# Editing a minibinder against a viral single-stranded DNA-binding protein

The target is a single-stranded DNA-binding protein from Caudoviricetes, the tailed phages, and the sequence used may cover just one domain. Its site combines a strand surface rich in aromatic side chains with a helix and a looping C-terminal tail.

Target: MDVNRIEVEGNLTKDPELKTSKNGQSFAFITVCASYPKGKSPNVEWIPEFFDVTLFGADAEEICQYAKKGSRIWVSGMMRSTINQDTKVKYWSIIANNAHVLIKRGKKEASTAQQQPAPTVQQQIKQAQQAAAQAFNQPSPNDPDGLPF

Starting binder, a helical protein of 69 residues: SMFYFAGMSDAQFAEELKNMSAEEIRDLAREALRDMREYQAAGSPNAKAHYELYRRFFKRQRDRMKANQ

Modelled complex:
């Protein structure tokens, strides 16, 4: 009787796209950014986490119909890893058994004075880069674009 | 979503991109690289998968450019 359960609430990082399998089954792949606070008020850092999610059936259709980049998403399911047979690279995803759109028209908005509100998607991405630099004292001049080839 | 591509075999990847222009593939490569940097900065375990996607898109874009002259 193994337990594998995960629940995430956050913001959709990109517009979703509905796909159909050969059997006519609807599915979608989305990414949810969920930040957690680090430190104590009033100096809280928001540390973003990215959760890749596989949606099926009615959940996929509902998310794709009602959500777009920035929409507030709630997901529950299980964590699963898969190894690509050709590249041998492992990746993780939430296999959703339930999903909801909580904010159907989330759009990028100008920052307001804030004490602990959930950041927008663009703010979450910016904060991710700042948090990594802060936590690592990152030598960002090394290769900001990643490895050449 | 870049994650859509992460599980594809080489054959599936080629088939999925077969009708895309070199510019569309280049845009996907840039998106995968951007995702990789964000995931790496956040310490996400999926950063490597997004880097590998960048490499797969980049190779395809380069090959498509050669075919165009």
């Amino acid at each position: 009787m193994d337990v594998n359960r995960i629940e995430v609430e956050g913001n959709l990082t990109k517009d979703p796209e509905l796909k159909t399998s050969k059997n006519g089954q609807s599915f979608a792949f989305i990414t949810v950014c969920a930040s957690y606070p680090k430190g104590k008020s009033p100096n809280v850092e928001w540390i973003p986490e990215f959760f890749d999610v596989t949606l099926f059936g009615a959940d996929a259709e509902e998310i794709c119909q009602y959500a777009k980049k920035g929409s507030r998403i709630w997901v529950s399911g299980m964590m699963r890893s898969t190894i690509n047979q050709d590249t041998k690279v492992k990746y993780w995803s939430i296999i959703a058994n339930n999903a909801h759109v909580l904010i159907k028209r989330g759009k990028k908005e100008a920052s307001t004075a804030q004490q602990q509100p959930a950041p927008t998607v663009q703010q979450q991405i910016k904060q991710a880069q700042q948090a990594a630099a802060q936590a690592f004292n990152q030598p960002s001049p090394n290769d900001p674009d990643g490895l050449p080839f | 979503s870049m994650f859509y591509f992460a599980g594809m075999s080489d054959a599936q990847f080629a088939e999925e991109l077969k009708n895309m222009s070199a510019e569309e593939i280049r845009d996907l490569a840039r998106e995968a690289l951007r995702d990789m940097r964000e995931y790496q900065a956040a310490g996400s375990p999926n950063a490597k998968a997004h880097y590998e996607l960048y490499r797969r898109f980049f190779k395809r874009q380069r090959d498509r450019m050669k075919a165009n002259q």

All structures and binding effects here were predicted, and none was measured. Each design was built on and compared with the template, meaning the best binder so far. Edited positions always belong to the binder.

## Design 1: F3→H + R62→Y

F3, in the first helix, lay against target F29, D52, Y91 and S93, while R62, in the fourth, had no consistent partner. The modelled interface deteriorated sharply, leaving no reliable pose. Polar histidine may suit that largely aromatic patch poorly, though either edit could have been responsible.

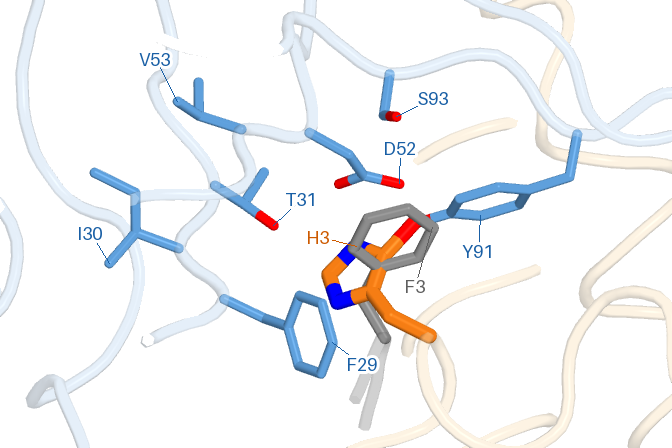
F3→H near target F29, D52 and Y91, with the old side chain gray, the new one orange and target residues blue. Dashes in these pictures mark polar contacts in a single prediction; the discussion ignores those that don't recur across predictions.

## Design 2: N46→Y + Y54→H

N46, in helix 4, hydrogen-bonded to target D52 and the W92 backbone and rested against Y91 and W92. Y54 only grazed target L147. The calculation strongly disfavored the pair and found no convincing placement. A bulky ring probably could not reproduce the small amide's bonding geometry, but its effect was not isolated.

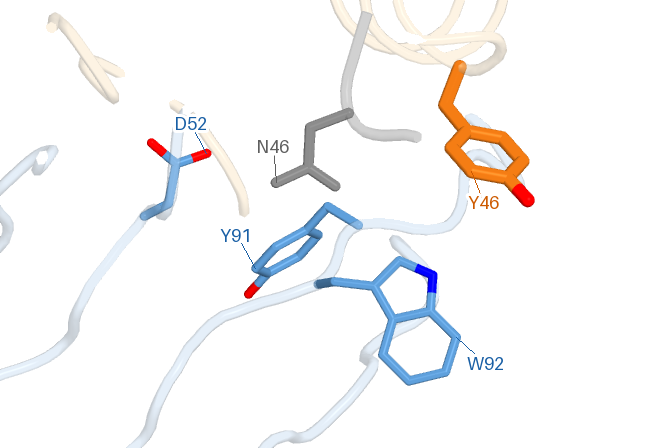
N46→Y overlaid on the earlier pose, with target D52, Y91 and W92.

## Design 3: F3→M + D10→G + Y51→L

F3 occupied the target's F29/Y91 patch. D10, in helix 2, touched the like-charged target D86 and made a backbone hydrogen bond with it, and Y51, in helix 4, met target L147. These edits were expected to reduce affinity greatly. No dependable pose emerged, so the cause stayed unclear.

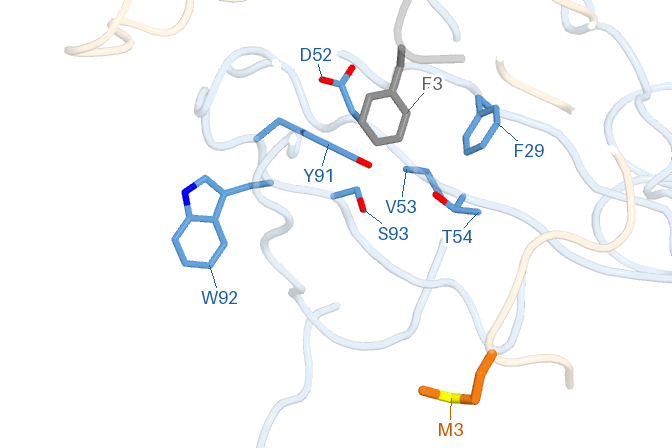
F3→M overlaid on the earlier pose, near target F29, D52 and Y91.

## Design 4: S9→N + F58→L

Loop residue S9 brushed target D86, and F58, in helix 4, leaned on F149 at the target's C-terminus. The result was heavily disfavored, with the binder's position uncertain. Giving up ring-to-ring packing may have contributed, although S9→N could also have mattered.

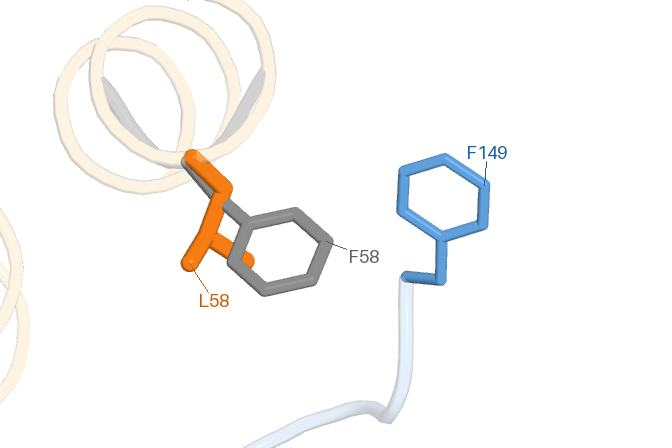
F58→L overlaid on the earlier pose, beside target F149.

## Design 5: R56→K

R56, in helix 4, rested against target T87. Although the charge was preserved, the modelled interface deteriorated severely and no trustworthy pose remained. Arginine's longer reach or flat guanidinium group might matter, but this modest contact did not explain so large an effect.

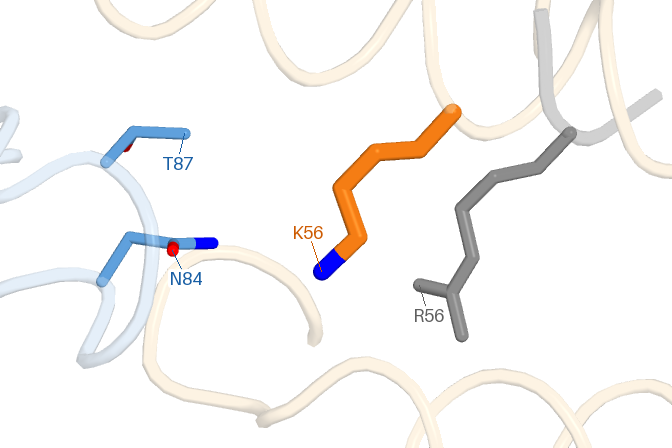
R56→K with target N84 and T87.

## Design 6: N46→Q + R56→A

N46 bridged target D52 and W92, and R56 touched target T87. A large drop in affinity was predicted, and the binder could not be placed with confidence. Glutamine's extra carbon may have misaligned the amide, but the R56 side chain was lost at the same time.

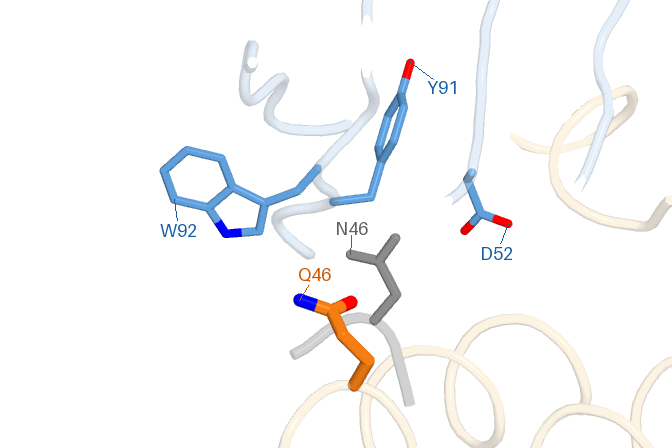
N46→Q overlaid on the earlier pose, with target D52, Y91 and W92.

## Design 7: R62→M

R62 had no lasting contact with the target. The modelled interface was essentially unchanged, and the template stayed. M62 only skimmed target P148, suggesting a position at the edge of the site.

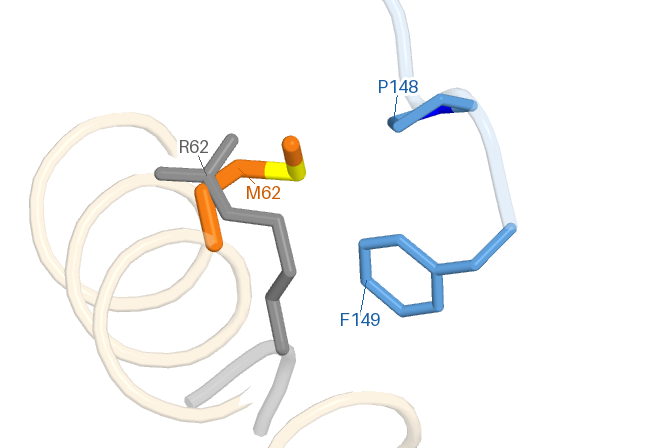
R62→M near target P148 and F149.

## Design 8: F3→Y

The F3 ring sat among target F29, D52, Y91 and S93. Adding just a hydroxyl was strongly disfavored by the calculation, which gave no credible pose. The likely reading is that this spot had little tolerance for added length or polarity.

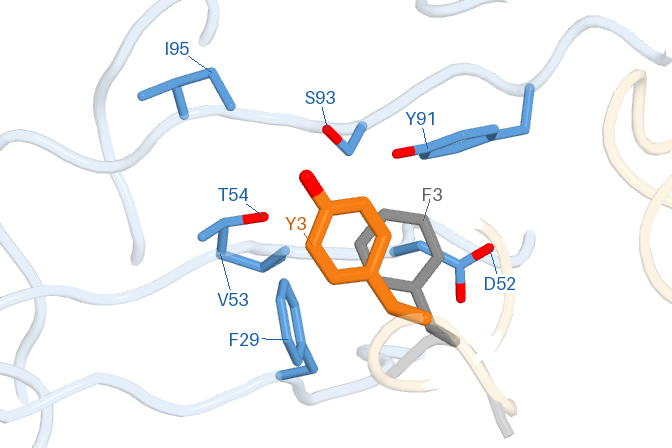
F3→Y overlaid on the earlier pose, near target F29, D52 and S93.

## Design 9: F3→I + G7→I

F3 covered the same patch, while G7, a helical turn away, made only glancing contact with target N84 and Y91. The modelled interface improved, and this became the template.

Both isoleucines packed against target F29 and Y91. I3 gave up the D52 and S93 contacts, and binder S1 traded F29 for a backbone hydrogen bond with target E17. Branched nonpolar side chains plausibly covered the rings well together, though neither edit was tested alone.

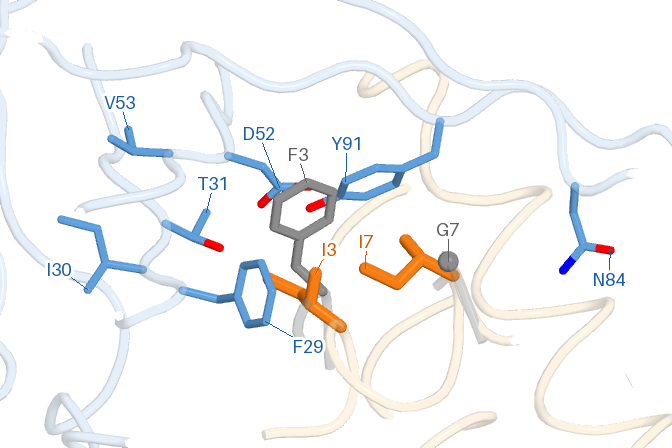
F3→I + G7→I with target F29, N84 and Y91.

## Design 10: A6→I + E38→D + E52→M

A6, in helix 1, lightly touched target N84, and E38, in helix 3, grazed target F50. E52, in helix 4, lay against target V89. The combination was expected to enhance affinity, and all three edits were carried forward.

I6 made a backbone hydrogen bond with N84 and reached target Y91, which I7 released. D38 settled against F50, and M52 kept the V89 contact. Closer packing and an uncharged neighbor for valine may have helped, but the credit could not be divided.

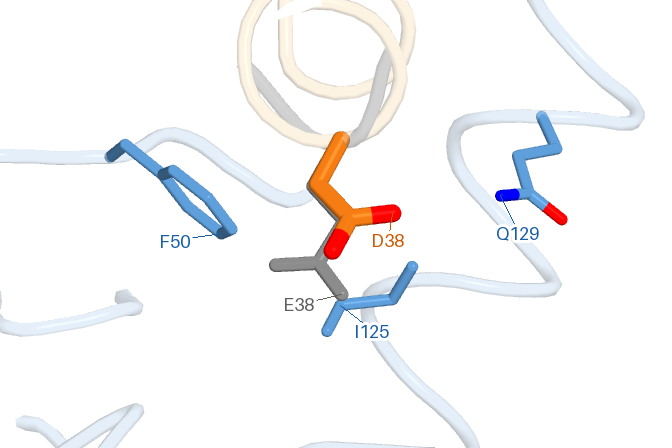
E38→D near target F50, I125 and Q129, with the old binder overlaid on the new pose.

## Design 11: N46→A

N46 still hydrogen-bonded to target D52 and the W92 backbone. With alanine there, the modelled interface deteriorated drastically and lost any well-defined pose. This lone edit implicated the asparagine directly: a methyl group can neither form those bonds nor fill the same space.

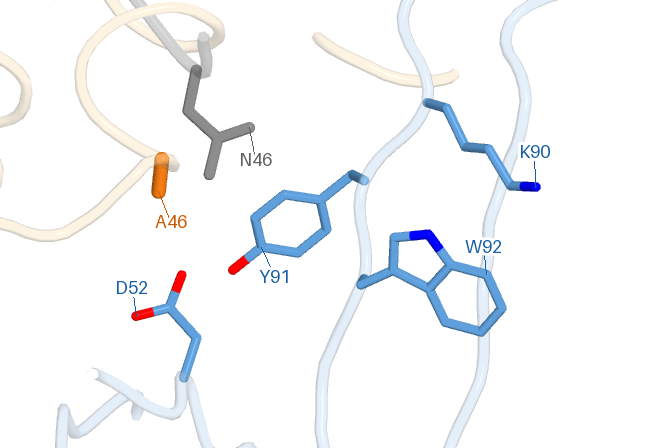
N46→A with target D52, Y91 and W92.

## Design 12: M8→F + Y39→Q + A47→V

Loop residue M8 made a backbone hydrogen bond with target N84. Y39, in helix 3, hydrogen-bonded to target T31 and D52 and packed on F50 and D52. A47, in helix 4, brushed target F149. The calculation disfavored this design by a wide margin.

The binder shifted, and Q39 instead met target Y66 and the V101 backbone. F8 and V47 found no steady partners, while D38 left target F50 and P45 left target W92. Losing the tyrosine may have unseated the binder, though the other edits could have contributed.

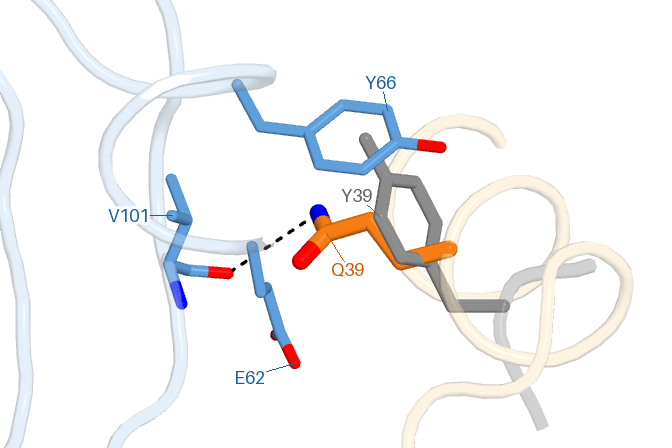
Y39→Q near target E62, Y66 and V101, with the old binder overlaid on the new pose.

## Design 13: A41→L + A47→K

A41, in helix 3, sat against A128 and Q129 of the target's helix, and A47 barely reached target F149. Predicted affinity fell steeply.

In the shifted pose, neither new side chain held a contact, although I3 gained target D52 and I7 regained target Y91. One or both positions may have lacked room for a large residue.

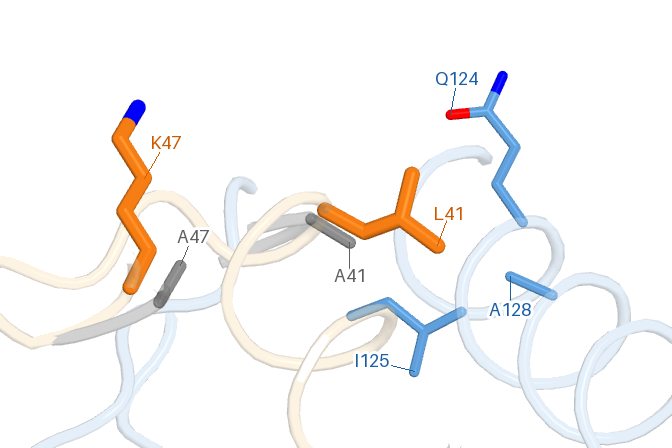
A41→L + A47→K near target Q124, I125 and A128, with the old binder overlaid on the new pose.

## Design 14: D10→L + M52→K + R56→F

D10 adjoined target D86, M52 touched target V89, and R56 touched target T87. Despite the removal of a like-charge pairing, the modelled interface deteriorated greatly. The pose moved, yet each new residue kept its predecessor's partner, so the contacts did not account for the result.

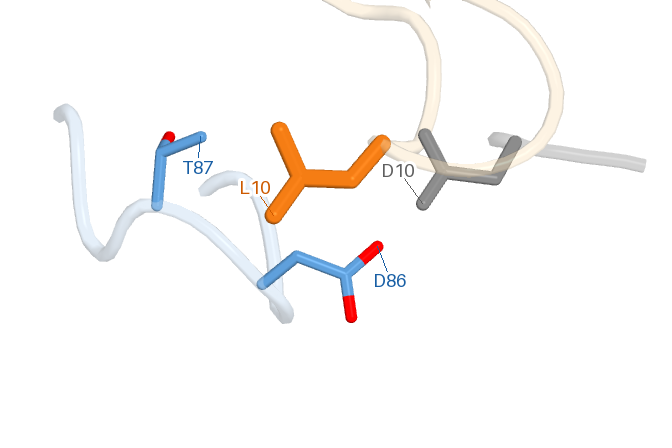
D10→L with target D86 and T87.

## Design 15: K48→Y

In this template K48, in helix 4, lay against target F149. The edit was favored by the calculation and entered the template.

Y48 packed against target F136 and hydrogen-bonded to Q138, probably because tyrosine offers both a ring and a hydroxyl. As the pose adjusted, R26 picked up target F149, I7 gained target Y91 and a backbone hydrogen bond with N84, and A41 left target A128.

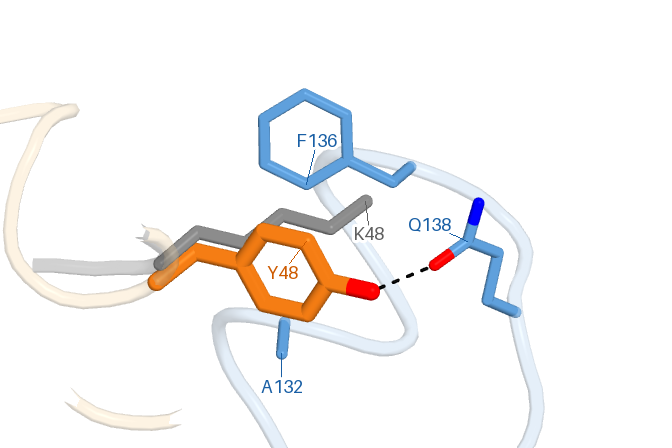
K48→Y near target A132, F136 and Q138, with the old binder overlaid on the new pose.

## Design 16: Y39→K

Y39 packed against target F50 and hydrogen-bonded to T31 and D52. Lysine was expected to reduce affinity dramatically, and no reliable pose was found. A positive charge near D52 apparently could not substitute for a rigid ring with a well-placed hydroxyl.

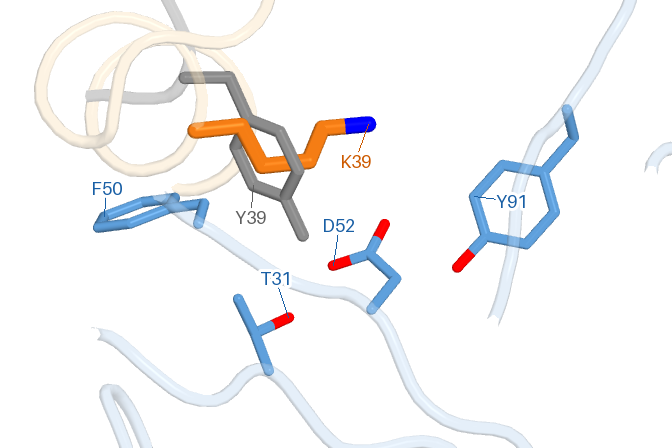
Y39→K overlaid on the earlier pose, with target T31, F50 and D52.

## Design 17: Y48→Q + Y54→F

Y48 engaged target F136 and Q138, while Y54 skimmed target D143 and L147. The modelled interface deteriorated.

The binder shifted, with Q48 moving to target V89 and F54 packing against target L147 and F149. D38 gained a hydrogen bond to target Q129, but I7 lost its bond with target N84 and R26 left F149. Losing the Y48 contacts may have outweighed the gains, though the edits were not separated.

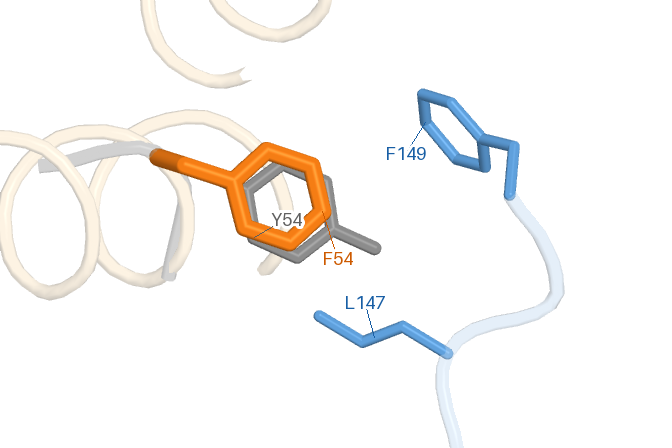
Y54→F near target L147 and F149, with the old binder overlaid on the new pose.

## Design 18: G43→R + N46→M + R55→K

Loop residue G43 grazed target E49, N46 linked target D52 and W92, and R55, in helix 4, grazed target D143. The set was strongly disfavored and yielded no convincing pose. Methionine cannot replace the amide's hydrogen bonds, which offers a plausible explanation without clearing the other edits.

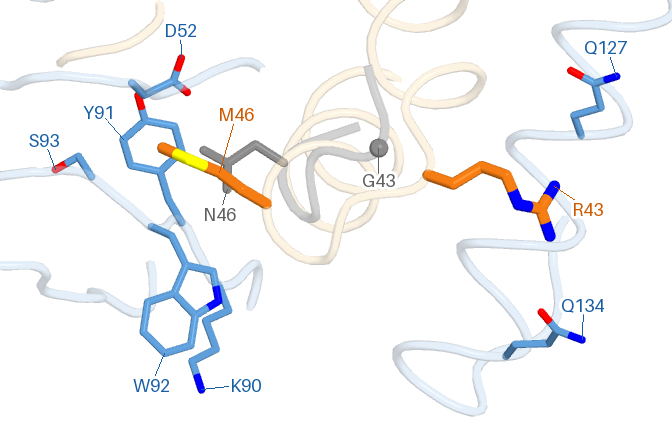
N46→M + G43→R overlaid on the earlier pose, with target D52, Y91 and W92.

## What this target wants from a binder

The best binder was design 15, carrying F3→I + A6→I + G7→I + E38→D + K48→Y + E52→M. The calculation favored it far above the start and modelled its interface with confidence.

Final binder: SMIYFIIMSDAQFAEELKNMSAEEIRDLAREALRDMRDYQAAGSPNAYAHYMLYRRFFKRQRDRMKANQ

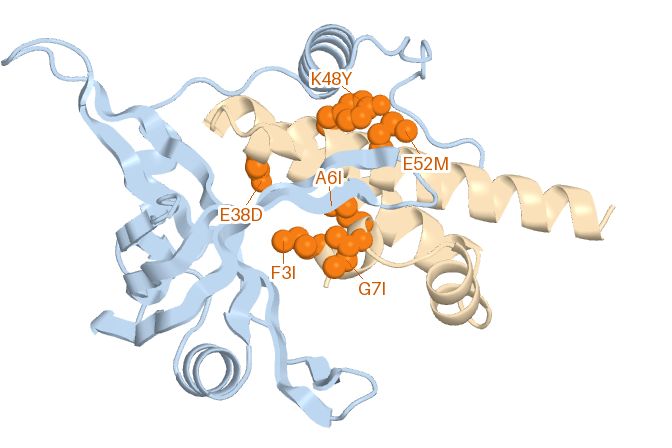
The final complex, with the target pale blue, the binder pale orange and side chains that differ from the start as orange spheres.

The predictions favor keeping binder Y39 and N46, which both hydrogen-bond to target D52 amid F50, Y91 and W92. Position 39 appears to need a ring with a hydroxyl, and position 46 a short amide. Every design replacing either was strongly disfavored.

Over target F29 and Y91, they favor branched nonpolar side chains, as in the I3/I7 pair. Tyrosine at 48 suits target F136 and Q138, and arginine at 56 is preferred beside target T87, for unclear reasons. I6, D38 and M52 are supported only as a group. Binder Y4 against target F27 and F29, and the salt bridges from binder E31 and D35 to target K14, were never varied.

The predictions argue against tyrosine at 3 and lysine at 56, however conservative those edits look. More tentatively, they discourage enlarging A41 and A47 together or giving up the F58 ring beside the target's tail.